Researcher: The target is a DUF4365 domain-containing protein from Pseudonocardiaceae, possibly just one domain of it, and the binder is a nanobody.

Target sequence: MTLDRRQHQGLFGEVFVRALAVAAGLTVAKTDPDVTGDDFLFGYPGQLAGTYFPRIEVQVKSWSRPNNGSPFWRYPMKVEHYNNLVYRTLIPRFLILVIVPENADQYVIGTHGHLRLQHAAYWASFTGRPEIDPRRRSTVTAEVPRTNLLTAGKLVELFEDSPPGEVLF

Starting nanobody: QVKLEESGGGLVQAGGSLRLSCAASGSISSIVLMGWFRQAPGKEREFVADIELESGRTYYADSVKGRFTIYRDNYKNTVYLQMNSLKPEDTAVYYCNALDFDEKEYYWGQGTQVTVSS

Here is the predicted structure of the unmutated complex.
């Protein structure tokens, strides 16, 4: 096997989130030319809350060694990447954090009755929060609530709770 | 590698105070968050408080808000936990931890015992 650990982990996190999106009946597109899987564009094929075929954009991060006792997942990111999540955009944006096993042999556990993808995904919105000046800080710990479990059902709910942005570019 | 050394634990009467210290050493330039967890006998380890080293932003568990204060030194390699109005239920081993940005990994100290007598 020639994938390095971080590439392997990132790819599995993307598969995890894609599985949720497909189970929710969403259309799935990836940003080109970025093939590392940082972003998905999900579409709801139909009418939802007065909008036909609404879209959301998600950034997917995977993490194998989070602190399990905190009320938040404290995901460290570059300030520039965090700021991309705080801006109001025409298509709402979310951070999805996939908590994965350290050992890739444990990413998927199969039985005759089911296939289990491990362990769970969580979501957060930072839209409208203050931008952080990258000249003053280089990193931030982004807070993803442990209660924000991402299920197929919750993924659809993100479309209803996040109307299109008002900023025009 | 990062090493974390806790100190300041001990025996104290209910209502008393203690200050815990955690000194980080080694390859500490990428440490972005330091904090405290505790574990009482027979219970799960629980979050107490943490601090972002660069910003000074803090969070506290509800059970310790108003009684405990976390802060860092000027060089950002040592964090302190000031524990006031201690209760018997605060009795636990207190562990320091630190989050490394580059490795996306937590390092843990060996723990220091805090015992609050009634």
């Amino acid at each position: 096997m020639t994938l390095d650990r971080r590439q392997h982990q990132g790819l599995f996190g993307e598969v995890f989130v894609r599985a949720l999106a497909v189970a929710a009946g969403l259309t799935v597109a990836k940003t080109d030319p970025d093939v590392t899987g940082d972003d998905f564009l999900f579409g709801y094929p139909g009418q939802l809350a007065g909008t036909y075929f609404p879209r959301i954009e998600v950034q997917v991060k995977s993490w194998s060694r989070p602190n399990n006792g905190s009320p938040f997942w404290r995901y460290p990111m570059k300030v520039e990447h965090y700021n991309n999540l705080v801006y109001r955009t025409l298509i709402p944006r979310f951070l999805i954090l996939v908590i994965v096993p350290e050992n890739a042999d444990q990413y998927v556990i199969g039985t005759h009755g089911h296939l289990r993808l491990q362990h769970a995904a969580y979501w957060a919105s930072f839209t409208g929060r203050p931008e952080i000046d990258p000249r003053r800080r280089s990193t931030v710990t982004a807070e993803v609530p442990r209660t924000n479990l991402l299920t197929a059902g919750k993924l659809v709910e993100l479309f209803e709770d996040s109307p299109p942005g008002e900023v025009l570019f | 590698q990062v090493k974390l050394e806790e100190s300041g634990g001990g025996l104290v009467q209910a209502g008393g105070s203690l200050r815990l210290s955690c000194a980080a050493s080694g390859s500490i330039s990428s440490i972005v968050l330091m904090g405290w967890f505790r574990q009482a006998p027979g219970k799960e380890r629980e979050f107490v408080a943490d601090i972002e080293l660069e910003s000074g932003r803090t969070y506290y568990a509800d059970s310790v808000k108003g009684r405990f204060t976390i802060y860092r030194d000027n060089y950002k390699n040592t964090v302190y936990l000031q524990m006031n109005s201690l209760k018997p239920e605060d009795t636990a081993v207190y562990y320091c931890n630190a989050l490394d940005f580059d490795e996306k990994e937590y390092y843990w100290g060996q723990g220091t015992q805090v015992t609050v007598s009634s």

What is the site like?

Modeller: Numbering each chain sequentially, it covers target strands bearing Trp63, Phe72, Arg74 to Lys78, Thr139 to Thr141 and Glu143, plus the loops at Arg65 to Pro71 and Arg137 to Ser138, and helical Arg6. Every structure and outcome here is computed, with no measured affinity behind it.

Researcher: Summarise the consequence of threonine in place of the binder's Glu54.

Modeller: Reduced binding is predicted. Glu54, in CDR2, lies against the target's Arg137, whereas threonine only grazes Arg137 and Thr139. It is probably too short to engage this loop. The starting design remains the current lead.

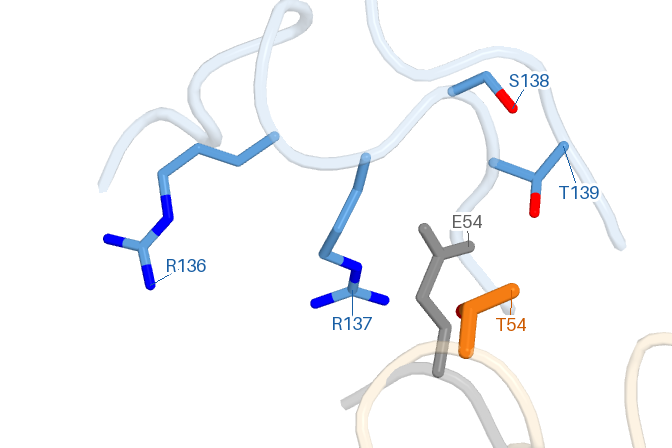
Threonine in place of Glu54 near target Arg137 and Thr139, with the old side chain gray, the new one orange and target residues blue. Each close-up shows one of several predicted models, with close polar atoms joined by dashes; the discussion ignores those that don't recur across predictions.

Researcher: Describe the change with lysine in place of Asp50.

Modeller: Predicted affinity falls sharply. Asp50, in CDR2, forms a salt bridge with the target's Arg74, and the variant has no reliable bound structure. Setting one positive charge against another is the likely cause.

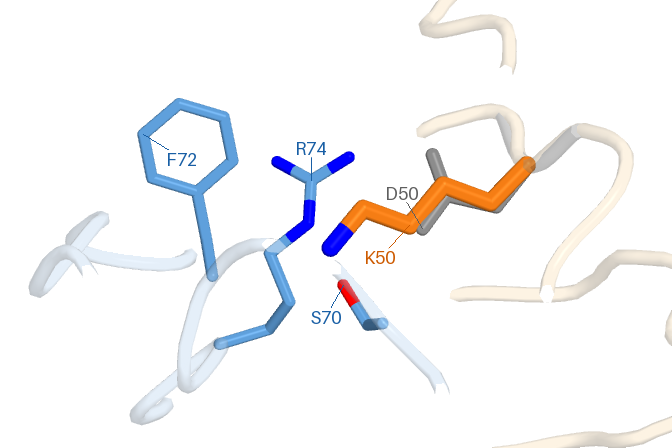
Lysine in place of Asp50, overlaid on the earlier pose, with target Ser70, Phe72 and Arg74.

Researcher: What's the likely effect of proline in place of Phe101?

Modeller: Likely a large loss in binding. This CDR3 ring rests on the target's Pro76, Met77, Lys78 and Thr139, and with proline the binder cannot be placed with confidence. Proline offers much less surface and may also distort the loop.

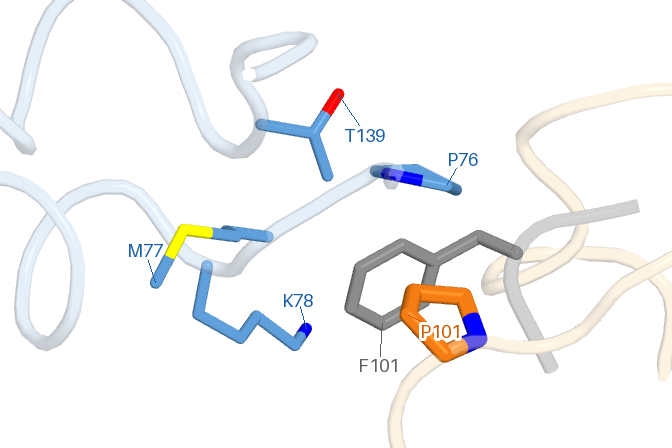
Proline in place of Phe101, with target Pro76, Met77, Lys78 and Thr139.

Researcher: With tryptophan in place of Asp50, is binding tightened or loosened?

Modeller: Loosened, by the look of the prediction. The ring meets the target's Asn67, Ser70 and Arg74 but cannot keep the salt bridge. New hydrogen bonds form elsewhere, while the binder's Glu52 loses contacts with target Thr141 and its Arg57 loses a salt bridge to Glu143. Extra packing seems a poor exchange for charge pairing here.

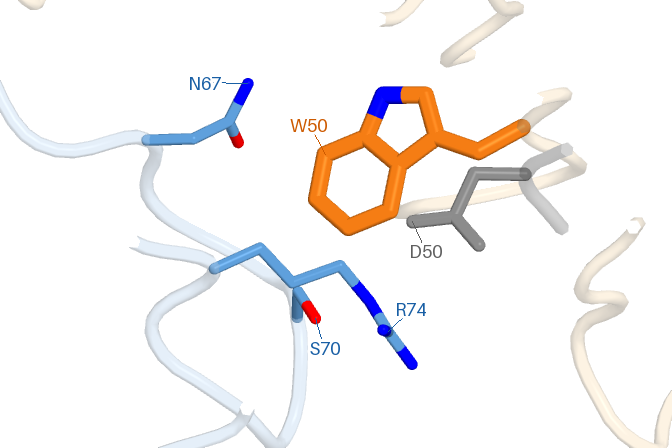
Tryptophan in place of Asp50, with target Asn67, Ser70 and Arg74.

Researcher: Does alanine in place of Tyr106 bind more tightly or more loosely than the current lead?

Modeller: Far more loosely, the prediction says. Tyr106, in CDR3, nestles against the target's Trp63, Pro66 and Asn67. Alanine yields no trustworthy pose, suggesting that the ring is an anchor a methyl group cannot replace.

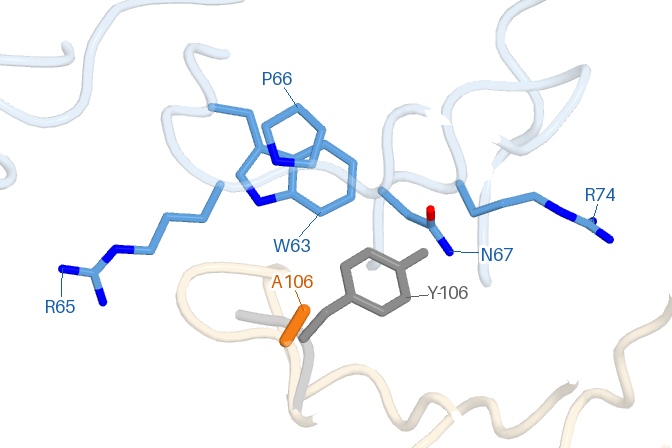
Alanine in place of Tyr106, overlaid on the earlier pose, with target Trp63, Pro66 and Asn67.

Researcher: Is the binder worse with tryptophan in place of Glu54?

Modeller: Yes, it is predicted to bind worse. Tryptophan leans on the target's Arg137 as glutamate does, so the contacts explain little. Losing a negative charge near arginine without gaining a hydrogen bond may be the cost.

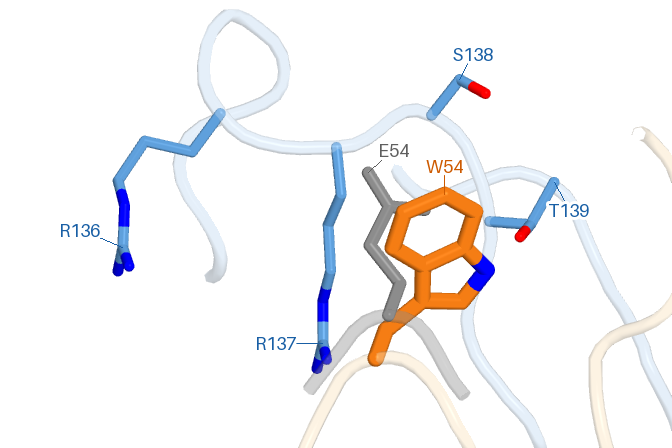
Tryptophan in place of Glu54, with the target segment from Arg136 to Thr139.

Researcher: Summarise what tyrosine in place of Arg57 does.

Modeller: Reduced binding is expected. Although close to the like-charged target Arg74, this CDR2 arginine forms a salt bridge with Glu143 and a hydrogen bond to the Thr141 backbone. Tyrosine makes no lasting contact, and the binder's Tyr59 slips off target Phe72. Polar contacts gained elsewhere apparently fail to compensate.

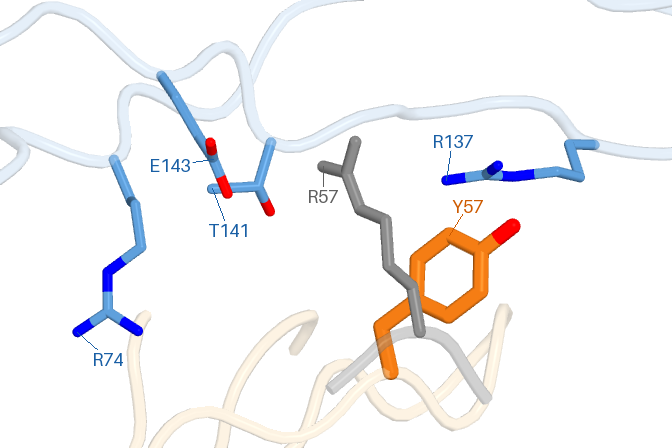
Tyrosine in place of Arg57, with target Arg74, Thr141 and Glu143.

Researcher: How does affinity change with glutamine in place of Glu54?

Modeller: Predicted affinity rises. Where glutamate simply rests against the target's Arg137, glutamine hydrogen-bonds to Ser138 and to the backbone of Ser138 and Thr139. Its amide keeps glutamate's reach and can also donate hydrogen bonds, which plausibly outweighs the binder's Tyr59 losing contact with target Arg74. This variant becomes the current lead.

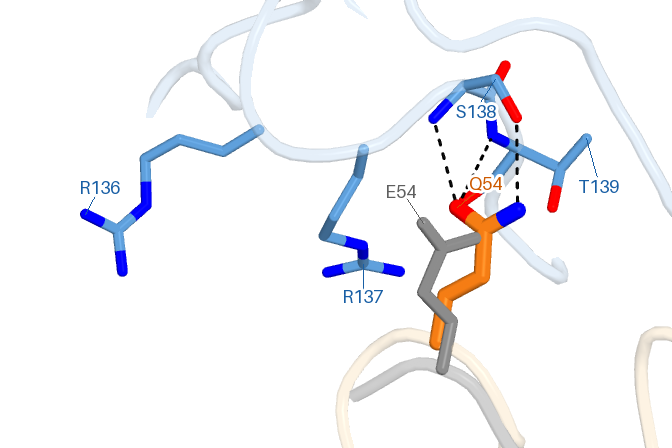
Glutamine in place of Glu54, with target Arg137, Ser138 and Thr139.

Researcher: What should we expect from isoleucine in place of Tyr59?

Modeller: Likely a gain in binding. In the current lead, this CDR2 tyrosine contacts the target's Pro71 and Phe72, while isoleucine sits against Phe72, Arg74 and Glu143. A compact, branched side chain may fit these strands better, even though the binder's Glu52 and Gln54 give up some contact. Isoleucine is carried forward with Gln54.

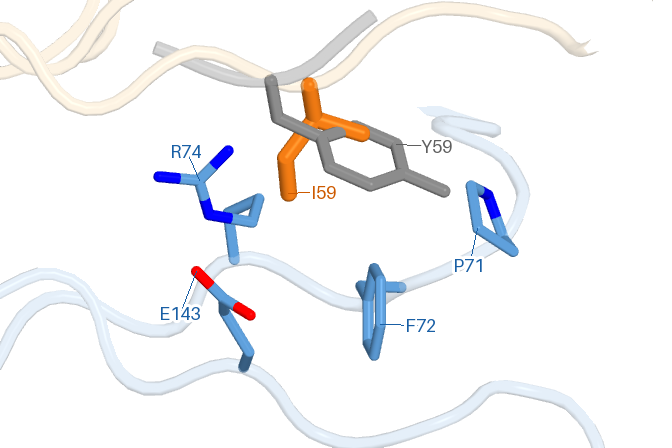
Isoleucine in place of Tyr59, with target Pro71, Phe72, Arg74 and Glu143.

Researcher: Does tryptophan in place of Ser55 tighten or loosen binding?

Modeller: It loosens it, going by the prediction. Serine, in CDR2, just brushes the target's Arg137. Tryptophan reaches Ile132 and Arg137 and hydrogen-bonds to the Thr139 backbone. However, the salt bridges from binder Glu52 to Arg137 and binder Arg57 to Glu143 disappear, and Arg57 approaches the like-charged target Arg129. The bulk seems to disturb its neighbours.

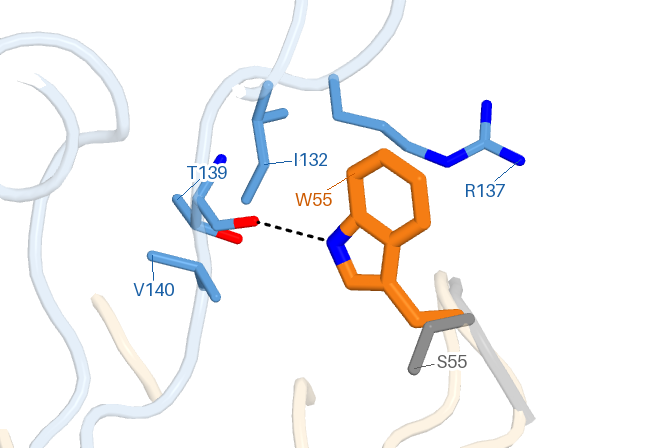
Tryptophan in place of Ser55, with target Ile132, Arg137 and Thr139.

Researcher: The next step puts glycine in place of Ser55, methionine in place of Lys104 and alanine in place of Glu105. Is that tighter or looser than the current lead?

Modeller: Tighter, as modelled. Gly55, like serine, hardly meets the target. In CDR3, Met104 keeps lysine's backbone hydrogen bond to target Trp63 and its contacts with Tyr75 and Pro76, and adds packing against Trp63, a natural setting for an uncharged chain. Ala105 still touches target Arg65 but gives up the salt bridge. The binder's Glu52 and Gln54 also recover their lost contacts. No single substitution can take the credit, and all three join the current lead.

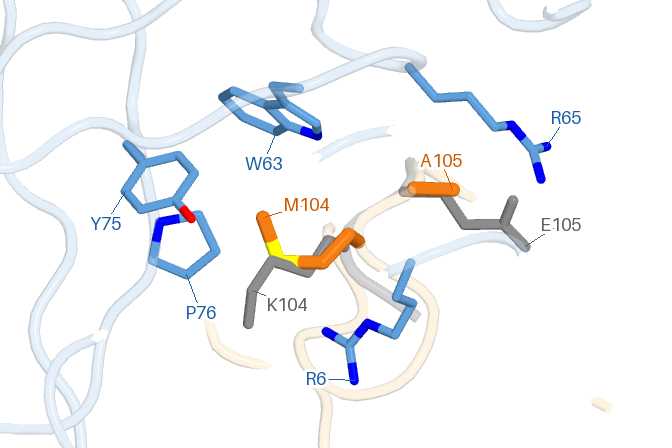
Methionine in place of Lys104 and alanine in place of Glu105, with target Trp63, Arg65, Tyr75 and Pro76.

Researcher: Is it a worse binder with proline in place of Gln54, histidine in place of Arg57 and tryptophan in place of Asp102?

Modeller: Yes, predicted binding is weaker. Pro54 contacts the target's Arg137 but lacks glutamine's hydrogen bonds to Ser138 and Thr139. His57 holds Glu143 by a hydrogen bond instead of a salt bridge. In CDR3, Trp102 makes a backbone hydrogen bond to target Arg6, which aspartate only skims. The CDR2 losses are plausible causes, but this step cannot separate them.

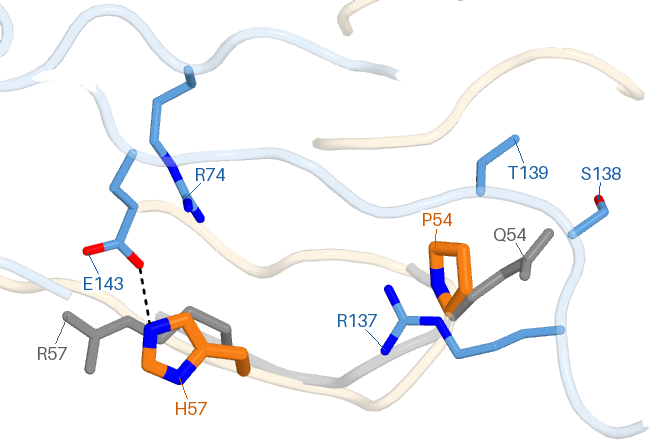
Proline in place of Gln54 and histidine in place of Arg57, with target Arg137, Ser138, Thr139 and Glu143.

Researcher: Summarise the effect of asparagine in place of Val32.

Modeller: Greatly reduced binding is predicted. Val32, in CDR1, sits against the target's Thr139, while asparagine makes only glancing contact with Pro76, Thr139 and Thr141. A polar amide without a partner probably suits this spot poorly.

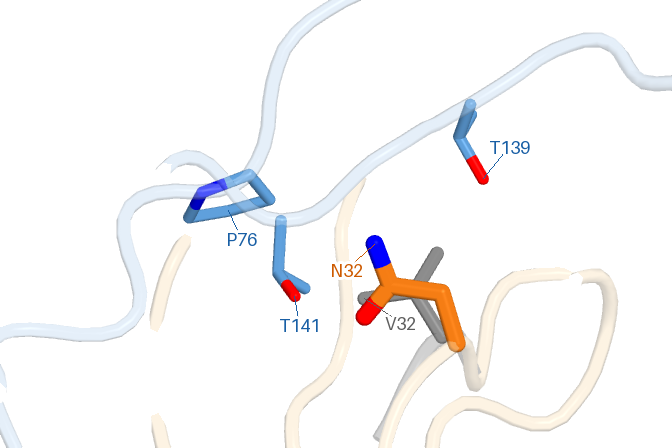
Asparagine in place of Val32, with target Pro76, Thr139 and Thr141.

Researcher: Describe the change with lysine in place of Leu33.

Modeller: Predicted affinity falls steeply. Leu33, also in CDR1, lies along the target's Arg74. With lysine the binder shifts, leaving that side chain only faintly touching Thr139 and Thr141. Despite new contacts elsewhere, binder Val32 parts from Thr139 and framework Phe37 from target Asn67 and Asn68. Repulsion from Arg74 is a reasonable inference.

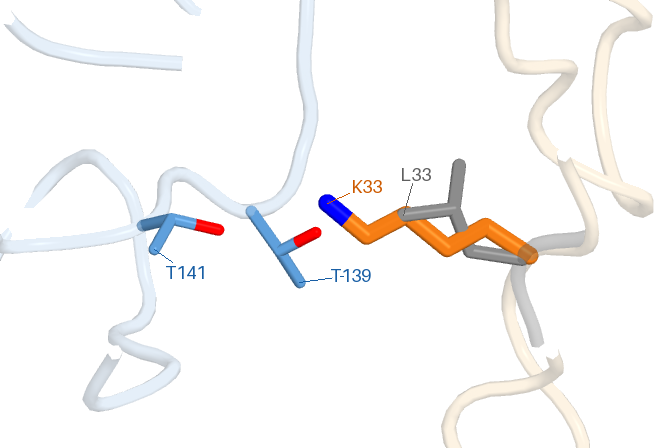
Lysine in place of Leu33, with the old binder overlaid on the new pose, beside target Thr139 and Thr141.

Researcher: What's likely with serine in place of Asp50, methionine in place of Ile59 and asparagine in place of Tyr106?

Modeller: Likely a major loss in binding. Ser50 offers the target's Arg74 a hydrogen bond instead of a salt bridge. Met59 keeps Arg74 and Glu143 but leaves Pro71 and Phe72, both within isoleucine's reach in the current lead. Asn106 touches Asn67 and hydrogen-bonds to the Arg65 backbone, but abandons Trp63 and Pro66. The blame cannot be divided, though the result agrees with the single substitutions at positions 50 and 106.

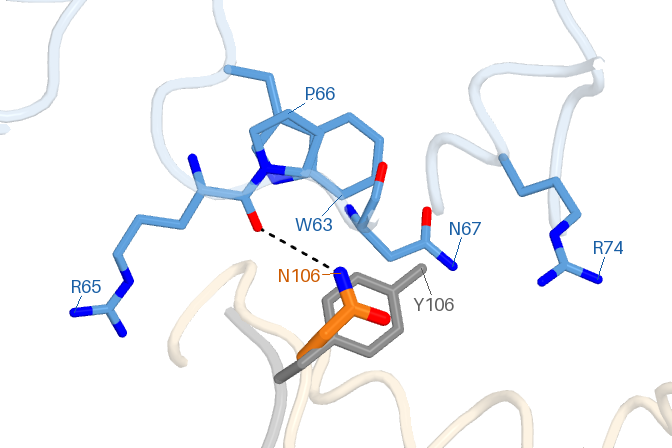
Asparagine in place of Tyr106, with target Trp63, Arg65, Pro66 and Asn67.

Researcher: With tryptophan in place of Gln54, is binding tightened or loosened?

Modeller: Loosened, according to the prediction. Tryptophan covers the target's Arg137, Ser138 and Thr139, with a backbone hydrogen bond to Arg137, but glutamine's bonds to Ser138 and Thr139 are gone. Binder Val32 also leaves Thr139, and Phe101 leaves target Lys78. This loop appears to reward well-placed polar groups over bulk.

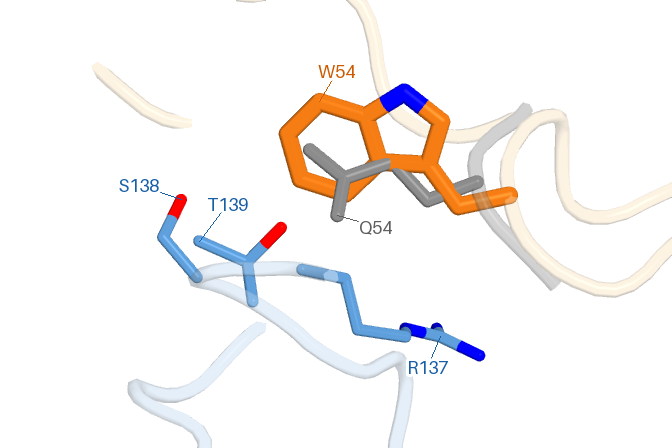
Tryptophan in place of Gln54, with target Arg137, Ser138 and Thr139.

Researcher: Which design comes out best overall?

Modeller: The one carrying Gln54, Gly55, Ile59, Met104 and Ala105. It is predicted to bind far better than the starting design, with a confidently modelled interface.

Final nanobody: QVKLEESGGGLVQAGGSLRLSCAASGSISSIVLMGWFRQAPGKEREFVADIELQGGRTIYADSVKGRFTIYRDNYKNTVYLQMNSLKPEDTAVYYCNALDFDEMAYYWGQGTQVTVSS

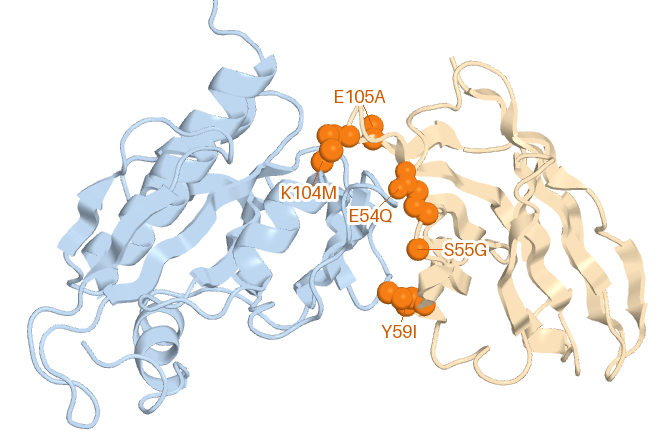
The whole final complex, with the target pale blue, the binder pale orange and side chains that differ from the start as orange spheres.

Researcher: So what does this target want from a binder?

Modeller: The predictions favor aromatic anchors in CDR3: Phe101 over target Pro76 to Lys78, and Tyr106 against Trp63 and Pro66. They favor nonpolar Val32 and Leu33 beside target Thr139 and Arg74, and compact Ile59 by Phe72. Charges do best paired, with binder Asp50 facing Arg74 and binder Arg57 facing Glu143, and Glu52 bridges to Arg137 in the best design. At position 54, glutamine's hydrogen bonding is preferred. Gly55, Met104 and Ala105 are supported only as a set.

The predictions argue against positive charge at binder positions 33 and 50, a polar amide at 32, loss of either aromatic anchor, and tryptophan at 50, 54 or 55, where added contact does not improve computed binding.